A phenylalanine on a loop, directly after a proline, is the most distinctive residue of this site on a DUF2442 domain-containing protein from Bacteroidota. Nearby lie a run of acidic strand residues and a largely hydrophobic patch. The binder is an antibody Fv with a heavy chain (HC) and a light chain (LC). Every structure and outcome here reflects how a prediction model sees the interface, and none is a laboratory measurement.

Target: MENKIKIWFDESQIFIKTILGEQKSMPLKWFPKLLNASKEEREDYSISPFGIHWENIDEDLSFEGFNSFSK

Starting design: VH: QVQLQQSGGGSVKPGGSLKLSCSASGFTVRSYLMSWVRQTPEKRLEWVASMMRSGTAFYPDTVKGRFTISRDTVKNIVYLQMSSLRSEDTAMYYCVRREGNDSYWGQGTTVTVSS VL: DVLLTQTPLSLPVSLGEQASISCRSSQSILSYSGTIYLEWYLQKPGQSPKLLIYKVSNRASGVPDRFSGSGSGTDFTLKISRVEAEDLGIYYCFQSSNGKSTFGGGTKLEIK

In silico complex, binder last:
């Protein structure tokens, strides 16, 4: 099955919605490269078992980070 | 010819510290997710640290706050700094390159924590 | 945390027999993207673990076709259709879905 994770932003957070419908977030202020990135840069990412990688801005957010913050 | 050459193990008393090294050849450590996995005397395998390509690190709760993964991208070395060591940290420690459909393991380095 | 329970702990077989190893997870290991990152490793005596199977059923490079993986949900199986002497060692299942990675407890394959 191909990637079904959904990713979006507001002014202060990055959000994911998992294939099972769970919503998680992390503060963007922890990730200045994403905070300051253009819409096109934020949309150009890849998914691995460990998290999300933005090649053009060289940033990673780990799924462990989302899990830890959301609890 | 991907190779991971490990060093830095040894014996230490509880509460002590050690720094493990993993020298990589045939690839650039910055371009891959690098991990440390340990094997206990009972032959159980346990993941203990990972570093993503951008330098983001993460850990299981069992070692969080005590172990730190780091790297030197000029020398092409991955490190595991271990502090506040306990007897249950006694294990063979492996440096691992993680890649989609492949996994490359170093030769292992023994760490013994005993009174 | 995801617990992976392997059975049996020890598996004596004759050469040429089929071997089957079970791995059961304590909860779903469906990753956030819908992929199941379930792997099988073999550690031969005196060696580091080597990847056999990734994403439940895909053989890693150089792995003979007598090795096959299957499963879904929480139940996964590694099969060896005709055991050879070089297959001796400890087999581990492994999951890495959603960041925290865990291994099964291992199954020692012994040649009778």
């Amino acid at each position: 099955m191909e990637n079904k994770i959904k990713i979006w932003f507001d002014e202060s957070q990055i959000f994911i919605k998992t294939i099972l419908g769970e919503q998680k977030s992390m503060p963007l202020k922890w990730f200045p490269k994403l905070l300051n990135a253009s819409k096109e840069e934020r949309e150009d990412y890849s998914i691995s078992p460990f998290g999300i990688h933005w090649e053009n801005i060289d940033e990673d957010l780990s799924f462990e980070g989302f899990n830890s913050f959301s609890k | 010819q991907v190779q991971l050459q490990q060093s830095g193990g040894g014996s230490v008393k509880p509460g002590g510290s050690l720094k493990l090294s993993c020298s990589a050849s045939g690839f650039t450590v910055r371009s891959y997710l690098m991990s440390w996995v340990r094997q206990t005397p009972e032959k159980r395998l346990e993941w203990v640290a990972s570093m993503m390509r951008s330098g983001t690190a993460f850990y299981p709760d069992t070692v969080k706050g005590r172990f730190t993964i780091s790297r030197d991208t000029v020398k092409n070395i991955v490190y595991l700094q271990m502090s506040s060591l306990r007897s249950e940290d006694t294990a063979m420690y492996y440096c691992v390159r993680r890649e989609g459909n492949d996994s490359y393991w170093g030769q292992g380095t023994t760490v013994t924590v005993s009174s | 945390d995801v617990l992976l329970t392997q059975t049996p702990l020890s598996l004596p077989v004759s050469l040429g027999e089929q071997a089957s190893i079970s791995c059961r997870s304590s909860q779903s290991i469906l990753s956030y993207s819908g992929t199941i990152y379930l792997e099988w490793y073999l550690q031969k005596p005196g060696q580091s673990p080597k990847l056999l199977i990734y994403k439940v059923s895909n053989r890693a490079s150089g792995v003979p076709d007598r090795f096959s993986g299957s499963g879904s949900g929480t139940d996964f199986t590694l099969k060896i259709s005709r055991v050879e002497a070089e297959d001796l060692g400890i087999y581990y299942c492994f999951q890495s879905s959603n960041g925290k990675s865990t291994f099964g407890g291992g199954t020692k394959l012994e040649i009778k």

Numbering is sequential along each chain. Binder residues are marked HC or LC, and unmarked residues belong to the target. Each mutant is compared with the parent sequence, the best design up to that point.

At the start, the loop's Phe50 meets HC Leu33, HC Met52, HC Phe58 and LC Ser96, while Pro49 meets LC Tyr37 and the CDR-L3 backbone. CDR-H2 lies along Asp58, Glu59 and Asp60, and LC Tyr32 rests against Ile16, Thr18, Lys24 and Phe63.

The first mutant pairs LC Asn98Val with LC Gly99Tyr and is a poorer predicted binder. Both original CDR-L3 residues make backbone hydrogen bonds with Pro49, and after the edits the model cannot place the complex with confidence. Asparagine and glycine adopt turn conformations that bulkier residues resist, so the loop's shape may suffer, though neither edit can be blamed individually.

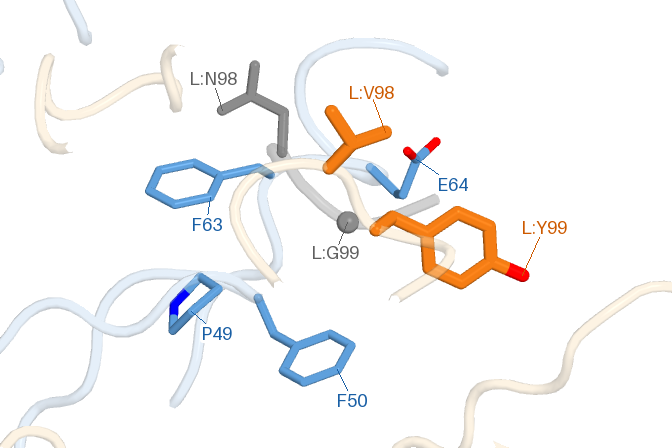
LC Asn98Val and LC Gly99Tyr near Pro49, Phe50, Phe63 and Glu64, with old side chains gray, new ones orange and target residues blue. The close-ups each come from a single predicted structure, whose polar contacts are dashed; the text follows the consensus of the predictions, so the two can differ.

Combining HC Ser54Arg with LC Tyr32Val is expected to hurt. The CDR-H2 serine hydrogen-bonds to Asp60, while the CDR-L1 tyrosine covers its patch and hydrogen-bonds to Asn67 and the Ile19 backbone. No reliable pose emerges for the mutant. Arginine may be too long despite the acidic surroundings, or valine too small to replace a ring; the pair leaves this open.

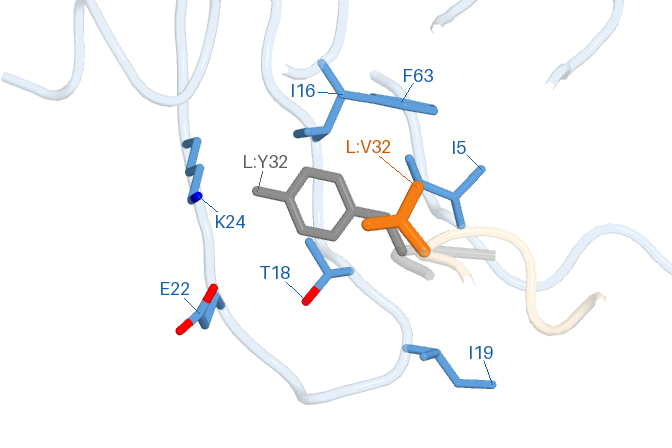
LC Tyr32Val among Ile16, Thr18, Ile19, Lys24 and Phe63.

With LC Ser33Asp and LC Ser97Ala, the design is superior by the score. In CDR-L1, the serine's backbone hydrogen bond with Lys4 gives way to aspartate packing on Ile47, and LC Leu30 loses contact with Ile19. LC position 97, in CDR-L3, only grazes Pro49 before and after. CDR-L1 may have settled differently, but the contacts neither explain the gain nor apportion it. Both edits enter the parent sequence.

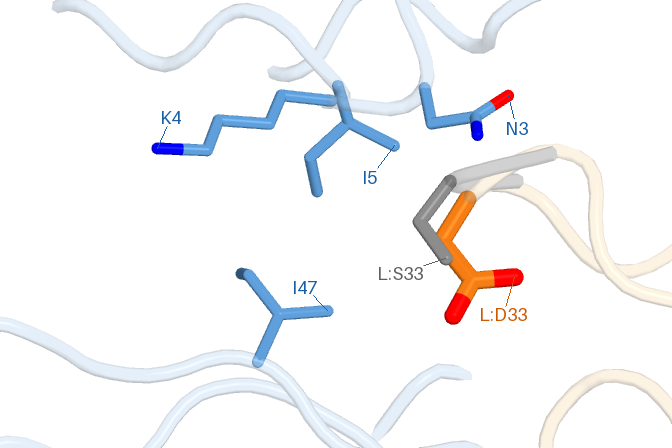
LC Ser33Asp with Asn3, Lys4, Ile5 and Ile47.

HC Ser54Ala is expected to help. Alanine gives up the hydroxyl's hydrogen bond to Asp60 but keeps the backbone one, along with the packing on Asp58, Glu59 and Asp60. The backbones of HC Gly55 and HC Thr56 now also bond to Asp60, and HC Arg53 bonds to Ser46. A plain methyl group seems to let the loop cradle the carboxylate with its main chain. The edit is carried forward.

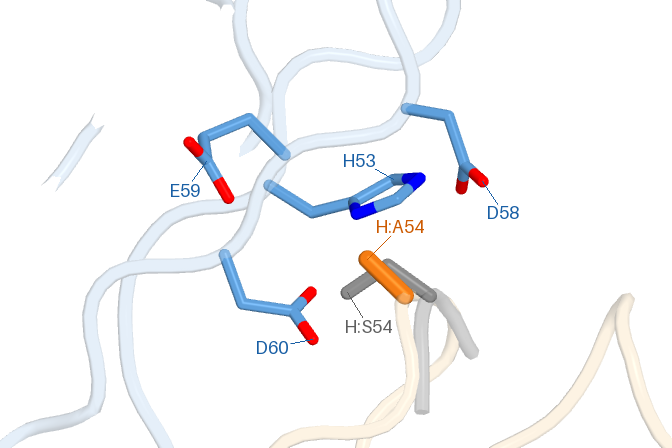
HC Ser54Ala beside His53, Asp58, Glu59 and Asp60.

LC Tyr32Trp gives a poorer predicted binder. The larger ring adds contacts with Ile16 and Lys24 but loses the hydrogen bond to Asn67. Elsewhere, HC Met52 leaves Phe50, LC Asp33 leaves Ile47, and the salt bridge from HC Arg53 to Glu55 breaks. Extra surface apparently cannot pay for the lost bond and the wider disturbance, so tyrosine stays.

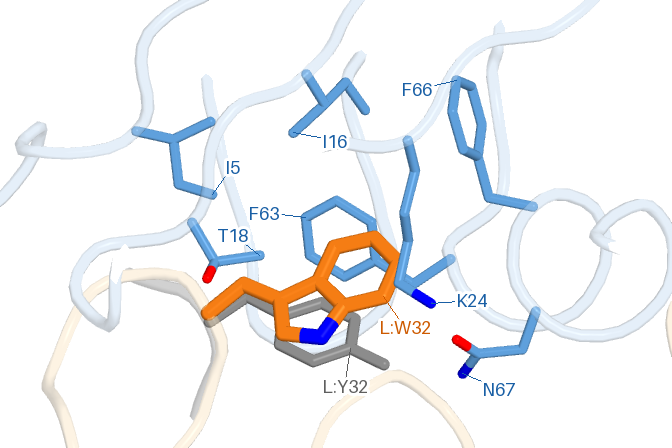
LC Tyr32Trp against Ile5, Ile16, Thr18, Lys24, Phe63, Phe66 and Asn67.

By the score, HC Phe58Lys is far inferior. This CDR-H2 phenylalanine packs on Phe50 and Glu64 in the parent sequence, and with lysine the docking becomes uncertain. A salt bridge to Glu64 might look attractive, but a flexible, charged side chain is probably a poor substitute for a ring beside Phe50.

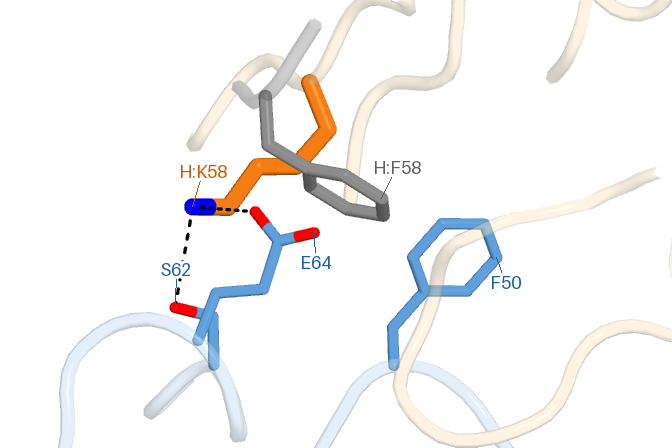
HC Phe58Lys near Phe50, Ser62 and Glu64.

LC Gly34Asp leaves predicted binding essentially unchanged. The CDR-L1 glycine only brushes Ile19, whereas aspartate rests on Asn3. LC Asn98 gains a backbone hydrogen bond to Asn67 as LC Tyr32 loses its own to Ile19. These changes may simply cancel, and the parent sequence keeps glycine.

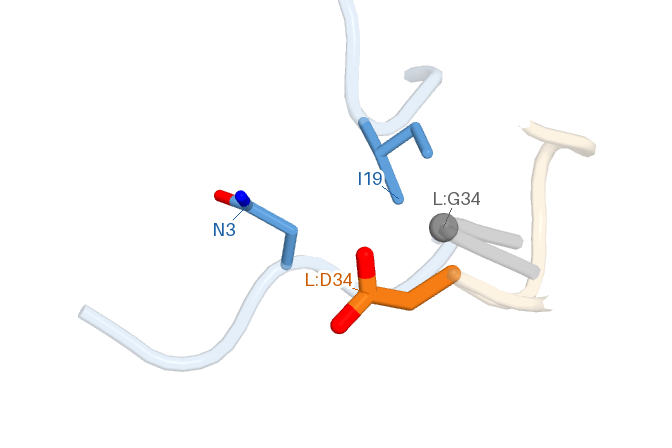
LC Gly34Asp with Asn3 and Ile19.

HC Met52Asp is expected to hurt badly. The CDR-H2 methionine spans Phe50, Gly51, Asp60, Leu61 and Ser62, and the mutant has no dependable modelled pose. Aspartate likely fails on two fronts: it is too short and polar to fill this space, and it brings negative charge close to Asp60.

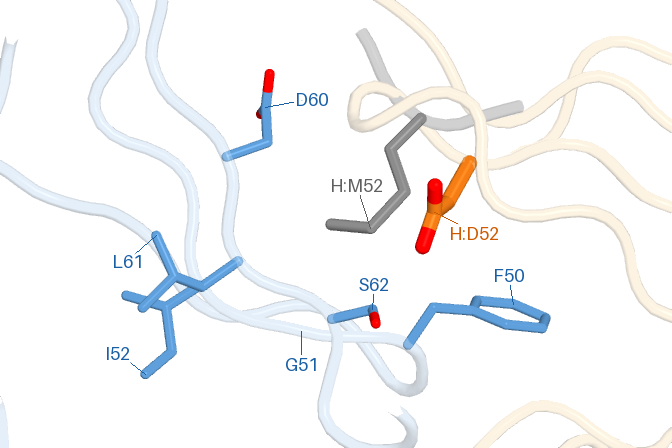
HC Met52Asp among Phe50, Gly51, Asp60, Leu61 and Ser62.

The HC Ala54Leu mutant is inferior by the score. Leucine keeps alanine's contacts and extends to His53 and Glu55. However, HC Gly55 loses its backbone bond to Asp60, and CDR-L1 loses packing on Asn67 and Ile47. Hydrophobic bulk on this polar surface may nudge the whole antibody out of its preferred position.

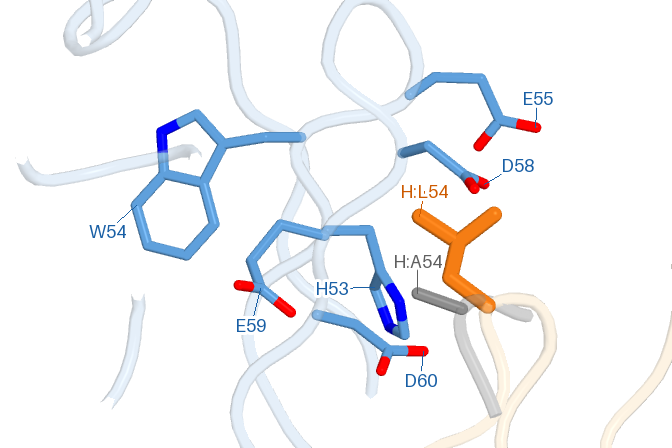
HC Ala54Leu alongside His53, Glu55, Asp58, Glu59 and Asp60.

HC Ala54Tyr yields a poorer predicted binder too. The ring reaches Glu55, and neighboring residues form new hydrogen bonds with Asp60, but HC Arg53 loses its contacts with Ser46, His53 and Glu55. As with leucine, a larger side chain seems to win surface at its neighbors' expense. Alanine remains.

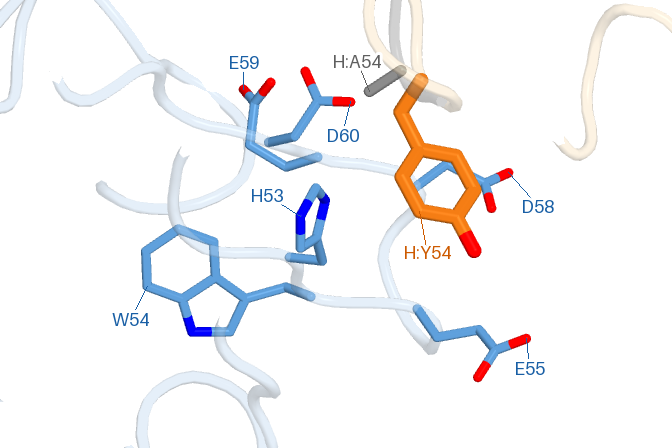
HC Ala54Tyr alongside His53, Glu55, Asp58, Glu59 and Asp60.

LC Tyr37Trp makes a better predicted binder. Where this CDR-L1 tyrosine touches only Pro49, tryptophan covers both Pro49 and Phe50. LC Ser31 gains a hydrogen bond to the Pro49 backbone, LC Leu30 regains Ile19, and HC Arg30 takes over the Glu55 salt bridge from HC Arg53, although HC Phe58 and HC Arg98 leave Phe50. Proline and phenylalanine both pack well against aromatic faces, which plausibly explains the benefit of a broad indole. Tryptophan joins the parent sequence.

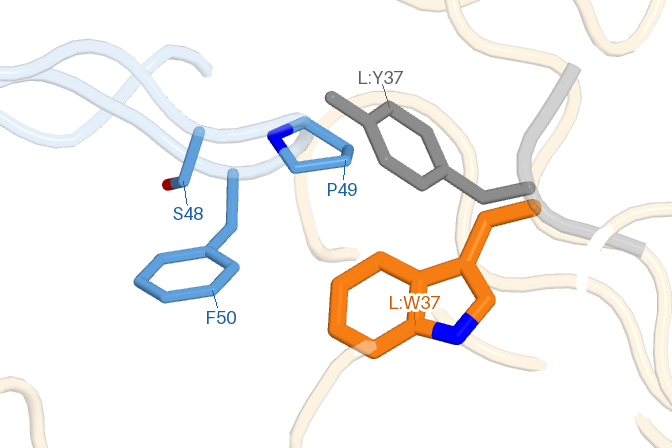
LC Tyr37Trp next to Ser48, Pro49 and Phe50.

Together, HC Leu33Trp and LC Lys100Arg are expected to hurt. In CDR-H1, tryptophan extends leucine's Phe50 contact to Ser48 and Pro49. In CDR-L3, arginine keeps lysine's salt bridge with Glu64 but not its packing there. LC Ser31 loses both its packing and its hydrogen bond at Pro49. This mutant alone cannot separate the two edits.

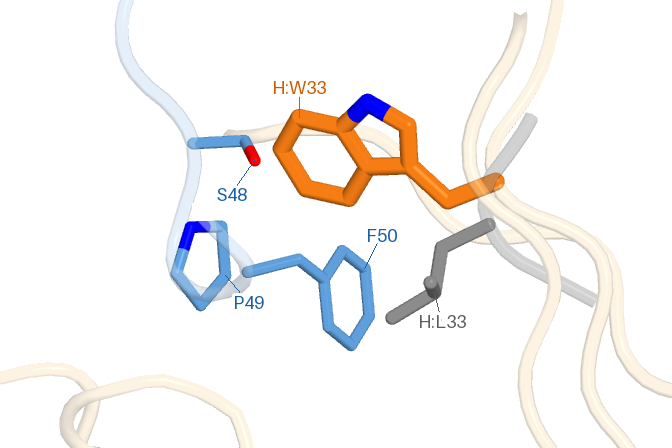
HC Leu33Trp next to Ser48, Pro49 and Phe50.

On its own, HC Leu33Trp is also inferior by the score. The ring again spreads over Ser48, Pro49 and Phe50, and LC Ser31 again parts from Pro49, as does LC Asp33. Tryptophan is therefore enough to cause a decline, perhaps by crowding a loop that CDR-L1 already covers. The arginine's own effect remains unknown.

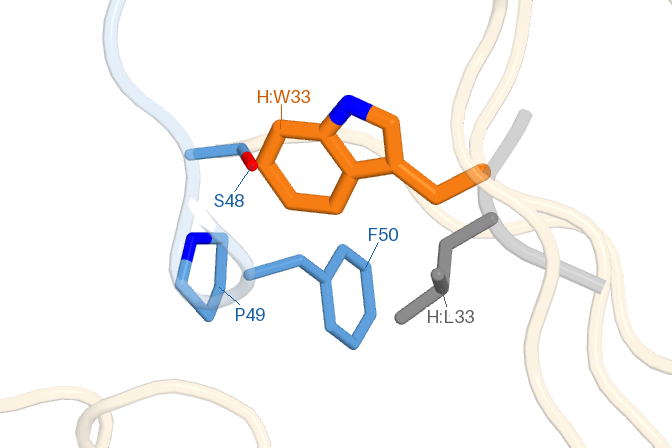
HC Leu33Trp as a single edit, with Ser48, Pro49 and Phe50.

The reversion HC Ala54Ser produces a much poorer predicted binder. Serine adds hydrogen bonds to the side chain and backbone of Asp60, yet HC Gly55 loses its backbone bond to that residue, HC Met52 leaves Leu61, and the Glu55 salt bridge passes back from HC Arg30 to HC Arg53. This supports the idea that the fit of the whole loop matters more than one hydroxyl's bonds, though the contacts hardly account for so large a drop.

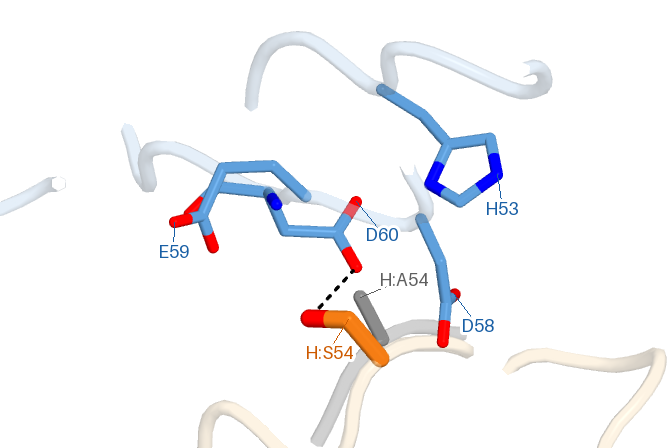
HC Ala54Ser beside His53, Asp58, Glu59 and Asp60.

HC Leu33Ala is expected to hurt. Alanine still touches Phe50, and HC Ser50 and HC Phe58 come into contact with that ring. Meanwhile, HC Arg30 loses its salt bridge to Glu55 and LC Ser31 its hydrogen bond to Pro49. Since both a larger and a smaller residue disturb the latter bond, leucine appears to be the size that keeps the target loop seated.

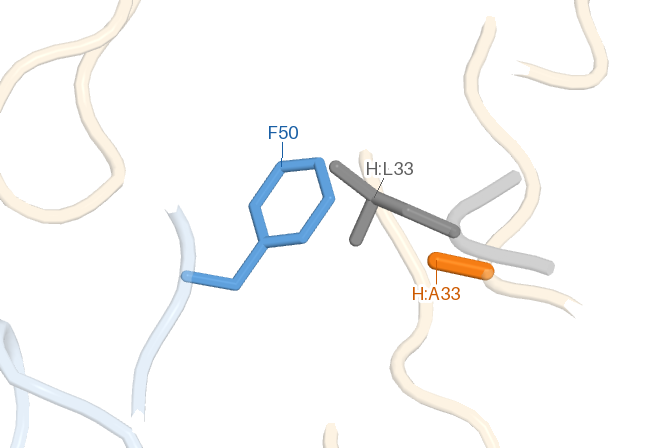
HC Leu33Ala facing Phe50.

The best design overall is the one completed by LC Tyr37Trp, which also carries LC Ser33Asp, LC Ser97Ala and HC Ser54Ala. It is a far better predicted binder than the start, with a confidently modelled interface.

Final design: VH: QVQLQQSGGGSVKPGGSLKLSCSASGFTVRSYLMSWVRQTPEKRLEWVASMMRAGTAFYPDTVKGRFTISRDTVKNIVYLQMSSLRSEDTAMYYCVRREGNDSYWGQGTTVTVSS VL: DVLLTQTPLSLPVSLGEQASISCRSSQSILSYDGTIWLEWYLQKPGQSPKLLIYKVSNRASGVPDRFSGSGSGTDFTLKISRVEAEDLGIYYCFQSANGKSTFGGGTKLEIK

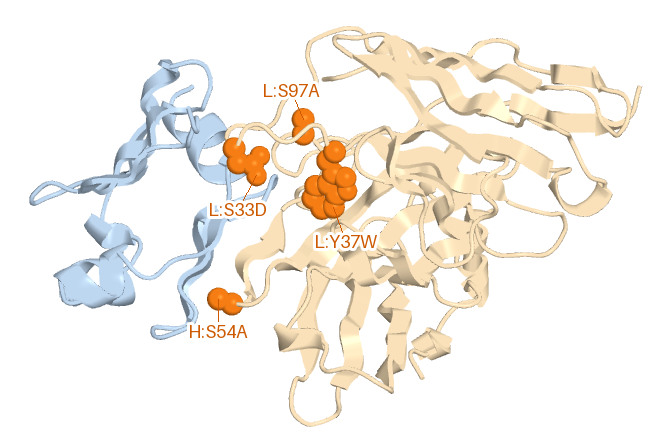
The whole final complex, with the target pale blue, the binder pale orange and side chains that differ from the start as orange spheres.

For this target, the predictions favor a well-fitted hydrophobic enclosure around Pro49 and Phe50: tryptophan at LC 37, medium-sized leucine at HC 33 and methionine at HC 52, with phenylalanine nearby at HC 58. Along Asp58, Glu59 and Asp60 they favor alanine at HC 54, with the CDR-H2 backbone hydrogen-bonding to Asp60. The patch around Ile16 and Phe63 suits tyrosine at LC 32, which both packs and bonds to Asn67. The best model also has HC Arg30 paired with Glu55 and Asp58, LC Lys100 paired with Glu64, and the LC Asn98 backbone bonded to Pro49. LC Asp33 and LC Ala97 are supported only as a pair.

The predictions argue against aspartate at HC 52, lysine at HC 58, serine or bulky residues at HC 54, tryptophan at LC 32, tryptophan or alanine at HC 33, and replacing LC Asn98 and LC Gly99 together with bulkier residues. Throughout, a side chain's added contacts need weighing against what its neighbors lose.